# Fitting a minibinder to a bacterial repressor

The surface covered by this binder was mostly helical, with exposed aromatic and aliphatic side chains set among charged and polar ones. It belonged to a transcriptional repressor from Sphingobacterium, and the sequence here may represent one domain of that protein.

Target sequence: MNMEILIASLTSHGHRVTTQRVHIMKHLWQKNIISNIDDLYVELRTKQLVSWATVYSTIKLLCQLGWLQLHGSEAGDKYYSWIKK

Starting minibinder, 92 residues: SESELARAEAEAERTIEETVRAGRREAGDDPALKQAFLDLQHKTFRAWLDDDYDSARRYAEEIRELSGDGEFVRNLLRLIESDKELNRRLYQ

In silico complex, binder last:
């Protein structure tokens, strides 16, 4: 699976594919585990202005589409991993 | 279904943007109030992202206490409940 397939999947399901969302998805794709979203947000902003709301909505969408999976307990550490990477 | 997810995504983006705009409007130039809305918005949407819908609802209610009961906060609470139900069906 690669980024071109992921982007095509979003387009085929009717989701908007903005430059901000592509930037976020490419950055997430480089990581095996996504665990510190605040650090992720800071890293993303070094290259392009992004909103934290778009970062959160993009991760949520990827989970709902079945590409990312949320891990962790209510009391414990939360992190995300790619299901189909 | 795929159309359900596309609708849910569009609703979530609209609701997030409305919530951010409302906090900016309500806070005006008051730095303490700006920070209060930003903190509550962050807590609300982080809880929503992490599938912690009980916490997301509680933080959204704190936003309502700050801003008063307006259309945007009712939409925010509706998003939280509808996404909870969607996730229950998707991740059983």
């Amino acid at each position: 699976m690669n980024m071109e397939i992921l982007i095509a999947s979003l387009t085929s399901h009717g989701h908007r594919v903005t430059t901000q969302r592509v930037h976020i998805m490419k950055h997430l794709w480089q990581k095996n585990i996504i665990s510190n979203i605040d650090d992720l947000y800071v890293e993303l902003r070094t290259k392009q202005l992004v909103s934290w709301a778009t970062v959160y909505s993009t991760i949520k969408l990827l989970c709902q589409l079945g590409w990312l999976q949320l891990h962790g307990s209510e009391a414990g550490d939360k992190y995300y991993s790619w299901i189909k990477k | 279904s795929e159309s359900e997810l596309a609708r849910a995504e569009a609703e979530a983006e609209r609701t997030i943007e409305e919530t951010v705009r409302a906090g900016r409007r309500e806070a005006g130039d008051d730095p303490a109030l700006k920070q209060a809305f930003l903190d509550l918005q962050h807590k609300t949407f982080r809880a929503w992202l992490d599938d912690d819908y009980d916490s997301a609802r509680r933080y959204a209610e704190e936003i309502r206490e700050l801003s008063g009961d307006g259309e945007f906060v009712r939409n925010l609470l509706r998003l939280i409940e509808s996404d909870k139900e969607l996730n229950r069906r998707l991740y059983q």

The structures and binding effects below are computed predictions, and however believable, none was measured. A script made each candidate by editing the parent sequence, meaning the best design so far, and the two were then compared. Edited positions always belong to the binder.

## Around target Y56 and Q64

The first candidate combined A27V and N87Q. Binder A27 had no lasting contact with the target, while N87, on helix 4, hydrogen-bonded to target Q64. Predicted affinity hardly changed. Neither new side chain engaged the target steadily, and binder D83 lost its bonds to target K60 and Q64, suggesting that these polar links were dispensable.

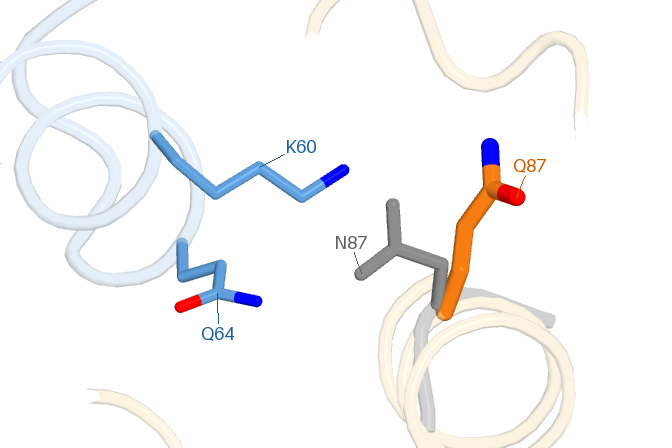
N87Q near target K60 and Q64, with the old side chain in gray, the new one in orange and target residues in blue. Dashes in these pictures mark polar contacts in a single prediction; only those that persist from model to model count as bonds in the text.

On helix 2, R46K and D50H replaced an arginine resting against target Y56 and an aspartate that touched target K78 and hydrogen-bonded to target Y80. The pair ranked about level with the parent sequence. The lysine formed a salt bridge with target D38, while the histidine kept only the K78 contact, so gains may have offset losses.

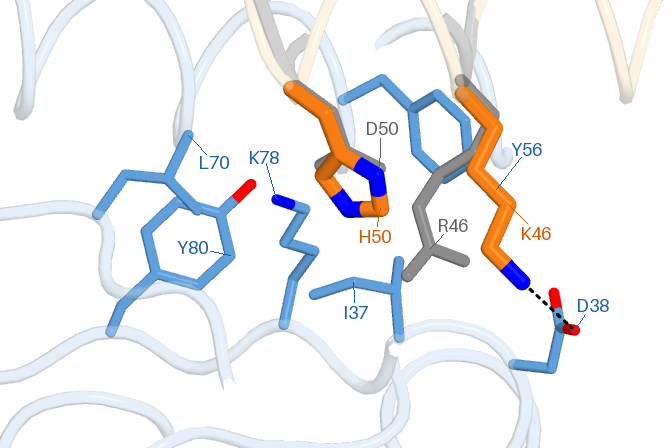
D50H and R46K among target I37, D38, Y56, L70, K78 and Y80.

I16M altered a helix 1 residue lying against target A53, and N87T replaced the asparagine bonded to target Q64. Computed binding held steady. Methionine reached target S57 as well as A53, threonine only grazed target K60, and binder D83 again lost its bonds at no evident net cost.

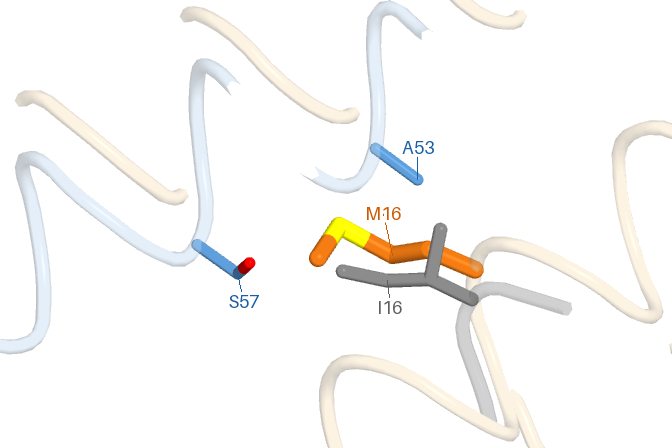
I16M beside target A53 and S57.

Next came F45E with D83E. The phenylalanine, on helix 2, sat against target W52 and Y56, and the aspartate bonded to target K60 and Q64. Predicted affinity decreased sharply. The binder could no longer be placed reliably on the target. Putting a charge against aromatic rings was a plausible cause, although the longer acid at position 83 may have contributed.

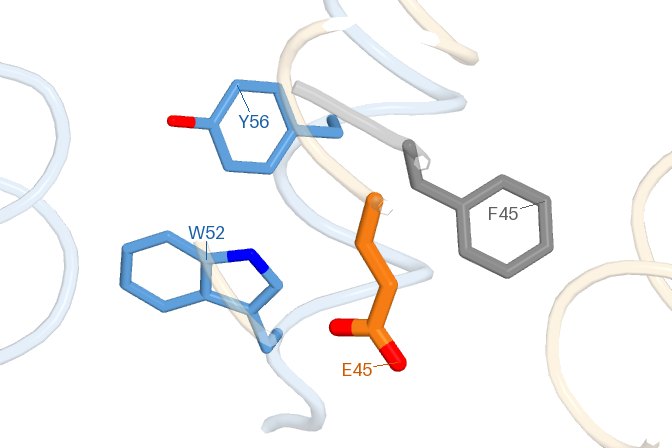
F45E with target W52 and Y56.

## Helix 1 and its neighbours

E9D shortened a helix 1 glutamate that formed a salt bridge with target R21 and leaned on both that arginine and target L61. This candidate ranked better and became the parent sequence. Aspartate retained the salt bridge and the L61 contact. With one less methylene, it may have supplied the same charge while giving up less freedom of motion.

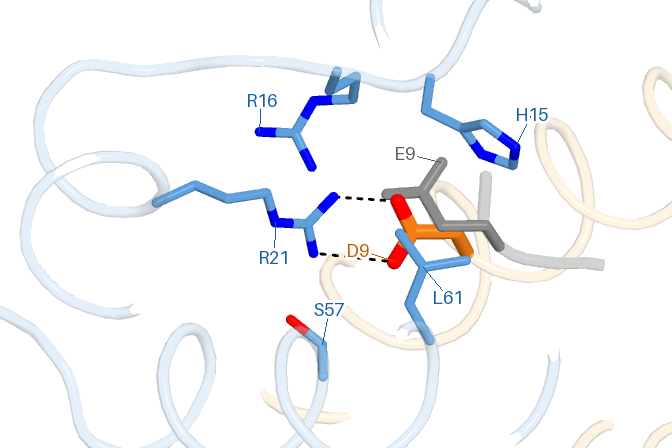
E9D amid target H15, R16, R21, S57 and L61.

L90I reshaped a helix 4 leucine that rested on target Q64. There was little change in predicted affinity. Isoleucine met the same residue, so the position of the branch apparently mattered little.

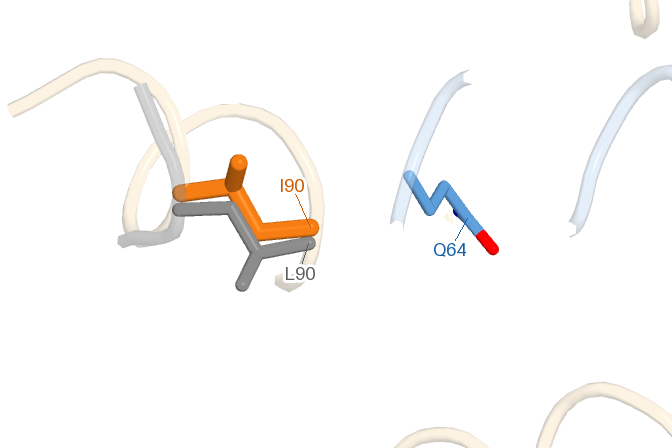
L90I next to target Q64.

L5I and F45Y changed a helix 1 leucine touching target Q64 and L65, along with the ring against target W52 and Y56. The candidate was expected to bind about as well as the parent sequence. Isoleucine added target H15, while tyrosine kept W52 but left Y56. Binder I16 and V20 lost touch with target W52, yet the interface seemed to absorb the rearrangement.

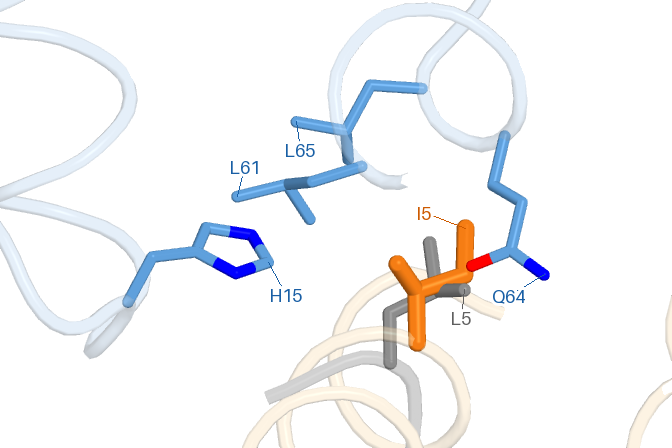
L5I among target H15, L61, Q64 and L65.

Near the binder's N-terminus, E2S replaced a glutamate lying against target H13. The ranking barely moved. Serine maintained that contact and hydrogen-bonded to the histidine's backbone, suggesting that a negative charge was unnecessary here.

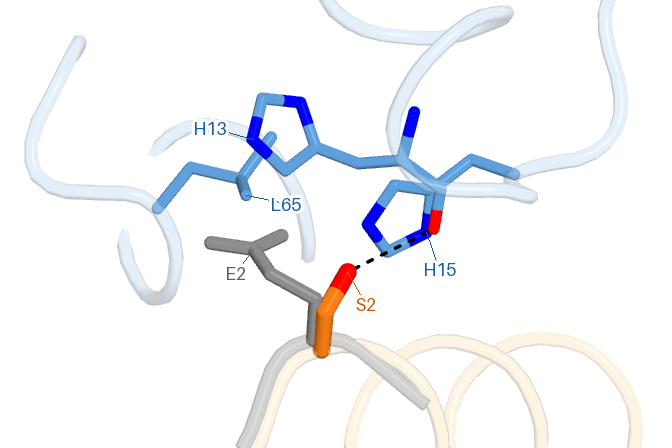
E2S near target H13, H15 and L65.

E17R reversed a helix 1 charge at the fringe of target S51 and A53, while F45V removed the ring beside target W52 and Y56. Computed binding went down steeply. Arginine found no stable partner, valine reached only Y56, and binder W48 lost its own contact with that tyrosine. Valine may have been too small for the aromatic patch, but its effect could not be separated from the charge reversal.

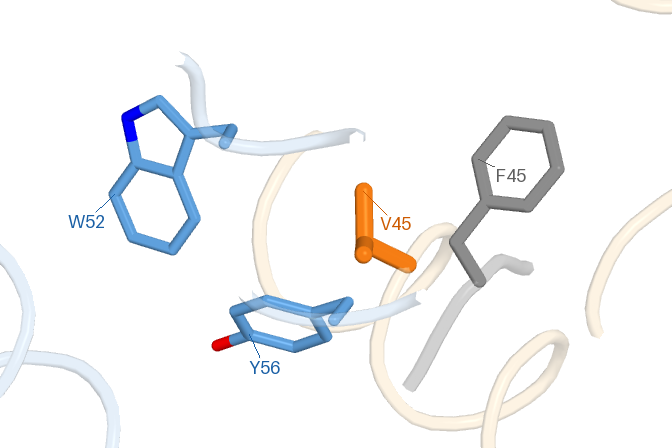
F45V beside target W52 and Y56.

L90F put an aromatic ring where leucine had met target Q64. This was expected to be a weaker binder. Phenylalanine made no lasting target contact, and the hydrogen bond from binder N87 to target Q64 disappeared. Since isoleucine had been tolerated, the site probably suited a compact aliphatic group better than a rigid ring.

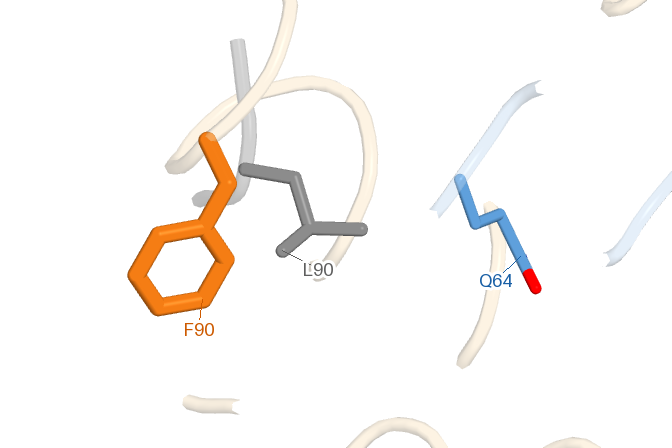
L90F with target Q64.

L5A and N87T trimmed the leucine against target Q64 and L65 and replaced the asparagine bonded to Q64. Predicted affinity stayed much the same. Alanine still touched both residues, while threonine merely brushed target K60. Position 5 seemed not to need much bulk.

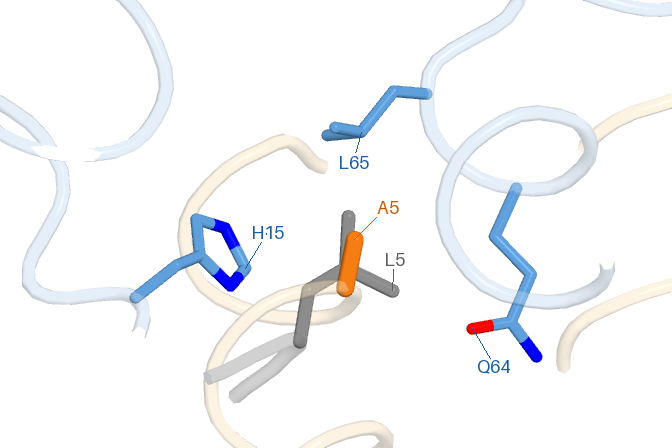
L5A near target H15, Q64 and L65.

D9V removed the acid that paired with target R21 and touched target L61, while H42W replaced a helix 2 histidine hydrogen-bonded to target Y56. The result ranked far worse. Valine kept L61 but could form no salt bridge. Tryptophan settled against target D38 and W52, and binder I16, V20 and F45 all lost contact with W52. The missing charge, crowding by the larger ring, or both could have been responsible.

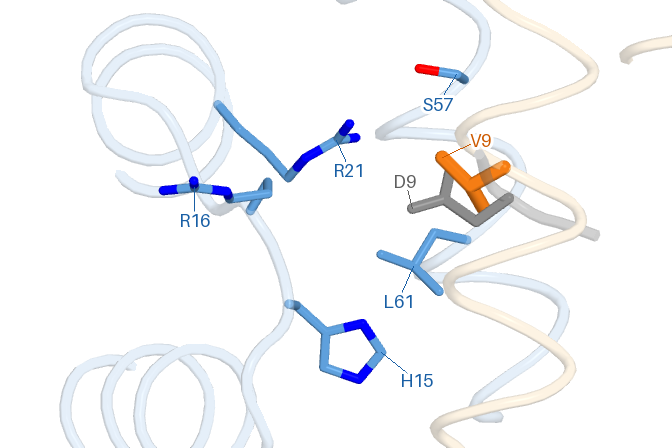
D9V amid target H15, R16, R21, S57 and L61.

## The end of helix 2 and the aromatic patch

V20E changed a helix 1 valine resting on target W52, and D50A removed the aspartate that touched target K78 and hydrogen-bonded to target Y80. Predicted affinity increased, and both edits joined E9D in the parent sequence. The glutamate only skimmed target W52 and A53, as the alanine did target L70. Elsewhere, binder E13 gained contact with target A53 and binder H42 with target W52 and Y56, while binder I16 and F45 left W52. The binder may have settled more favorably, but the contacts gave no clear explanation, and neither edit was tested alone.

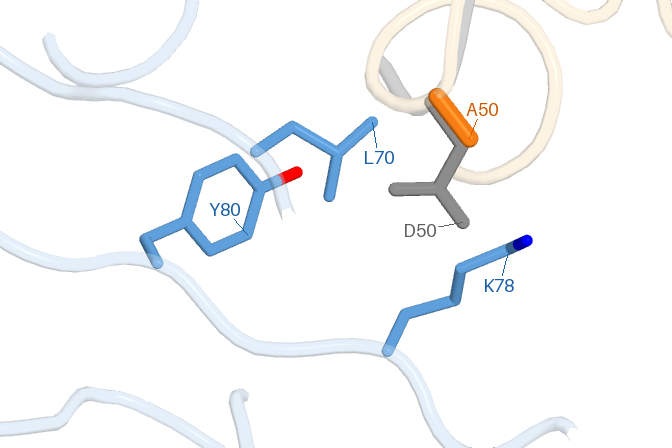
D50A near target L70, K78 and Y80.

L49Q introduced an amide where leucine had nestled among target Y56, I59 and K60. Computed binding went down a long way. No dependable bound arrangement emerged. As this edit stood alone, it pointed to a need for hydrophobic packing at position 49, where glutamine would probably shed water without finding replacement hydrogen bonds.

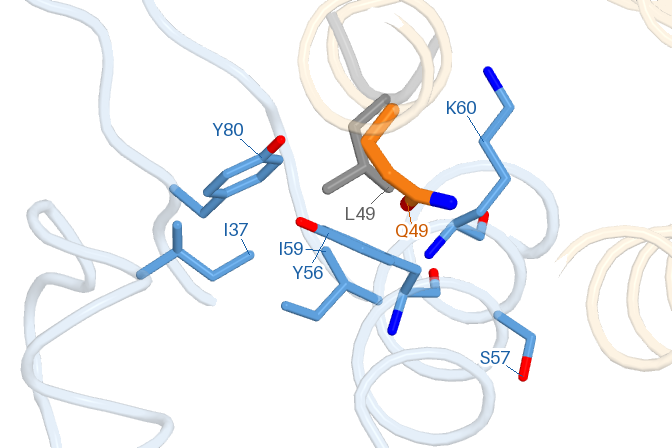
L49Q, overlaid on the parent sequence's pose, with target I37, Y56, S57, I59, K60 and Y80.

Q35E changed a helix 2 residue with no regular target partner, and F45Y added a hydroxyl to the ring that now touched only target Y56. The candidate ranked essentially alongside the parent sequence. Glutamate remained unengaged and tyrosine kept the Y56 contact, which likely explained the similarity.

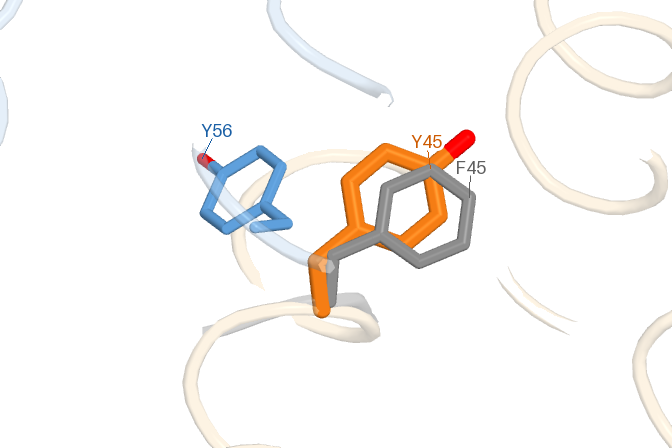
F45Y, from the candidate also carrying Q35E, beside target Y56.

F45Y was also tried alone, again changing the ring against target Y56. Predicted affinity was practically unchanged. That contact survived, while binder L49 gained target Y80 and binder R46 lost target I37. The hydroxyl appeared to bring neither benefit nor penalty.

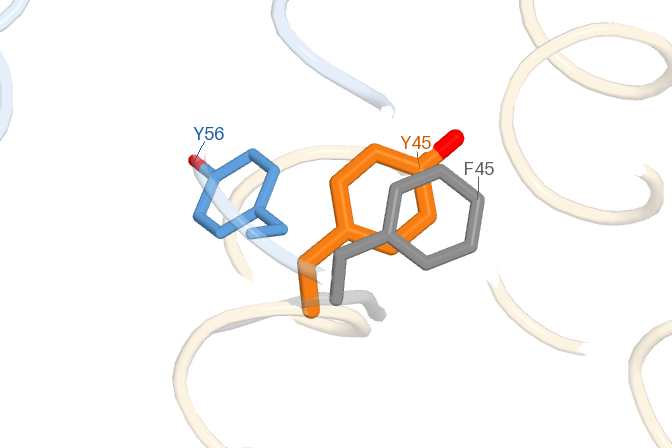
F45Y as a single edit beside target Y56.

Another candidate paired F45Y, facing target Y56, with S82D, at a helix 4 position lacking any persistent target contact. Computed binding remained about level. Tyrosine still met Y56, and aspartate found no partner. Binder R46, Y53 and L90 lost contacts with target Y56, K60 and Q64 respectively, so those links apparently had some slack.

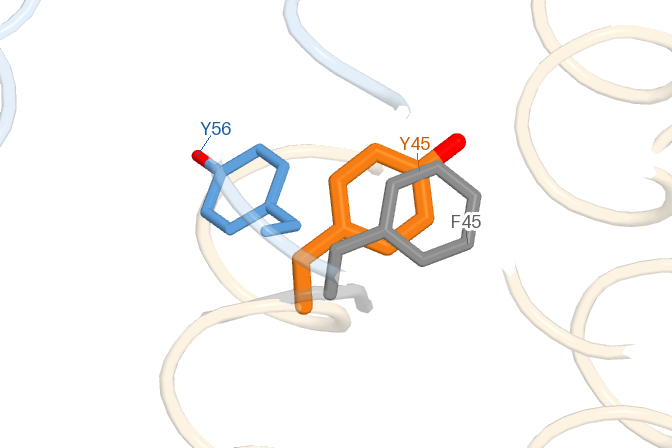
F45Y, from the candidate also carrying S82D, beside target Y56.

## The whole interface

The best design carried E9D, V20E and D50A. It ranked far better than the starting minibinder, and its interface was predicted with confidence.

Final sequence: SESELARADAEAERTIEETERAGRREAGDDPALKQAFLDLQHKTFRAWLADDYDSARRYAEEIRELSGDGEFVRNLLRLIESDKELNRRLYQ

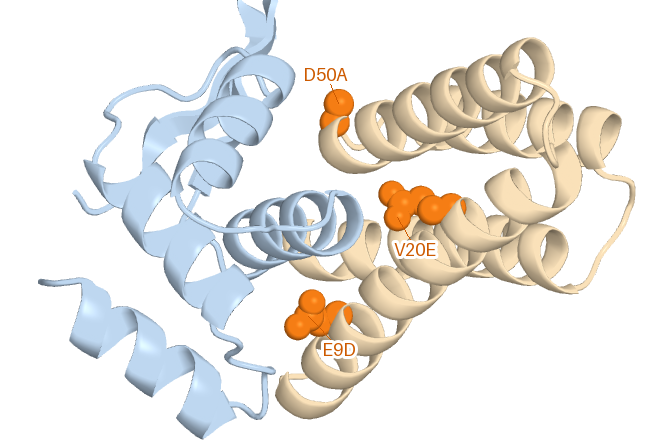
The final complex, with the target in pale blue, the binder in pale orange and the side chains changed by E9D, V20E and D50A as orange spheres.

The predictions favored a hydrophobic centre around target Y56, I59 and K60, supplied by binder F45, W48 and L49. Leucine at position 49 had the most direct support, and either phenylalanine or tyrosine served at 45. Along helix 1, they favored acids facing target R16 and R21, with aspartate preferred to glutamate at binder position 9 and binder E13 alongside it. Binder D51, Y53 and D83 provided polar partners for target K60, though none was tested in isolation.

At the edges, the predictions favored leucine or isoleucine over phenylalanine at binder position 90, and glutamate at 20 together with alanine at 50, while positions 2, 5 and 87 were permissive. The clearest thing to avoid was a polar replacement like glutamine at 49. Removing the ring at 45, or losing the acid at 9 while enlarging 42, also looked risky, although those warnings came only from paired edits.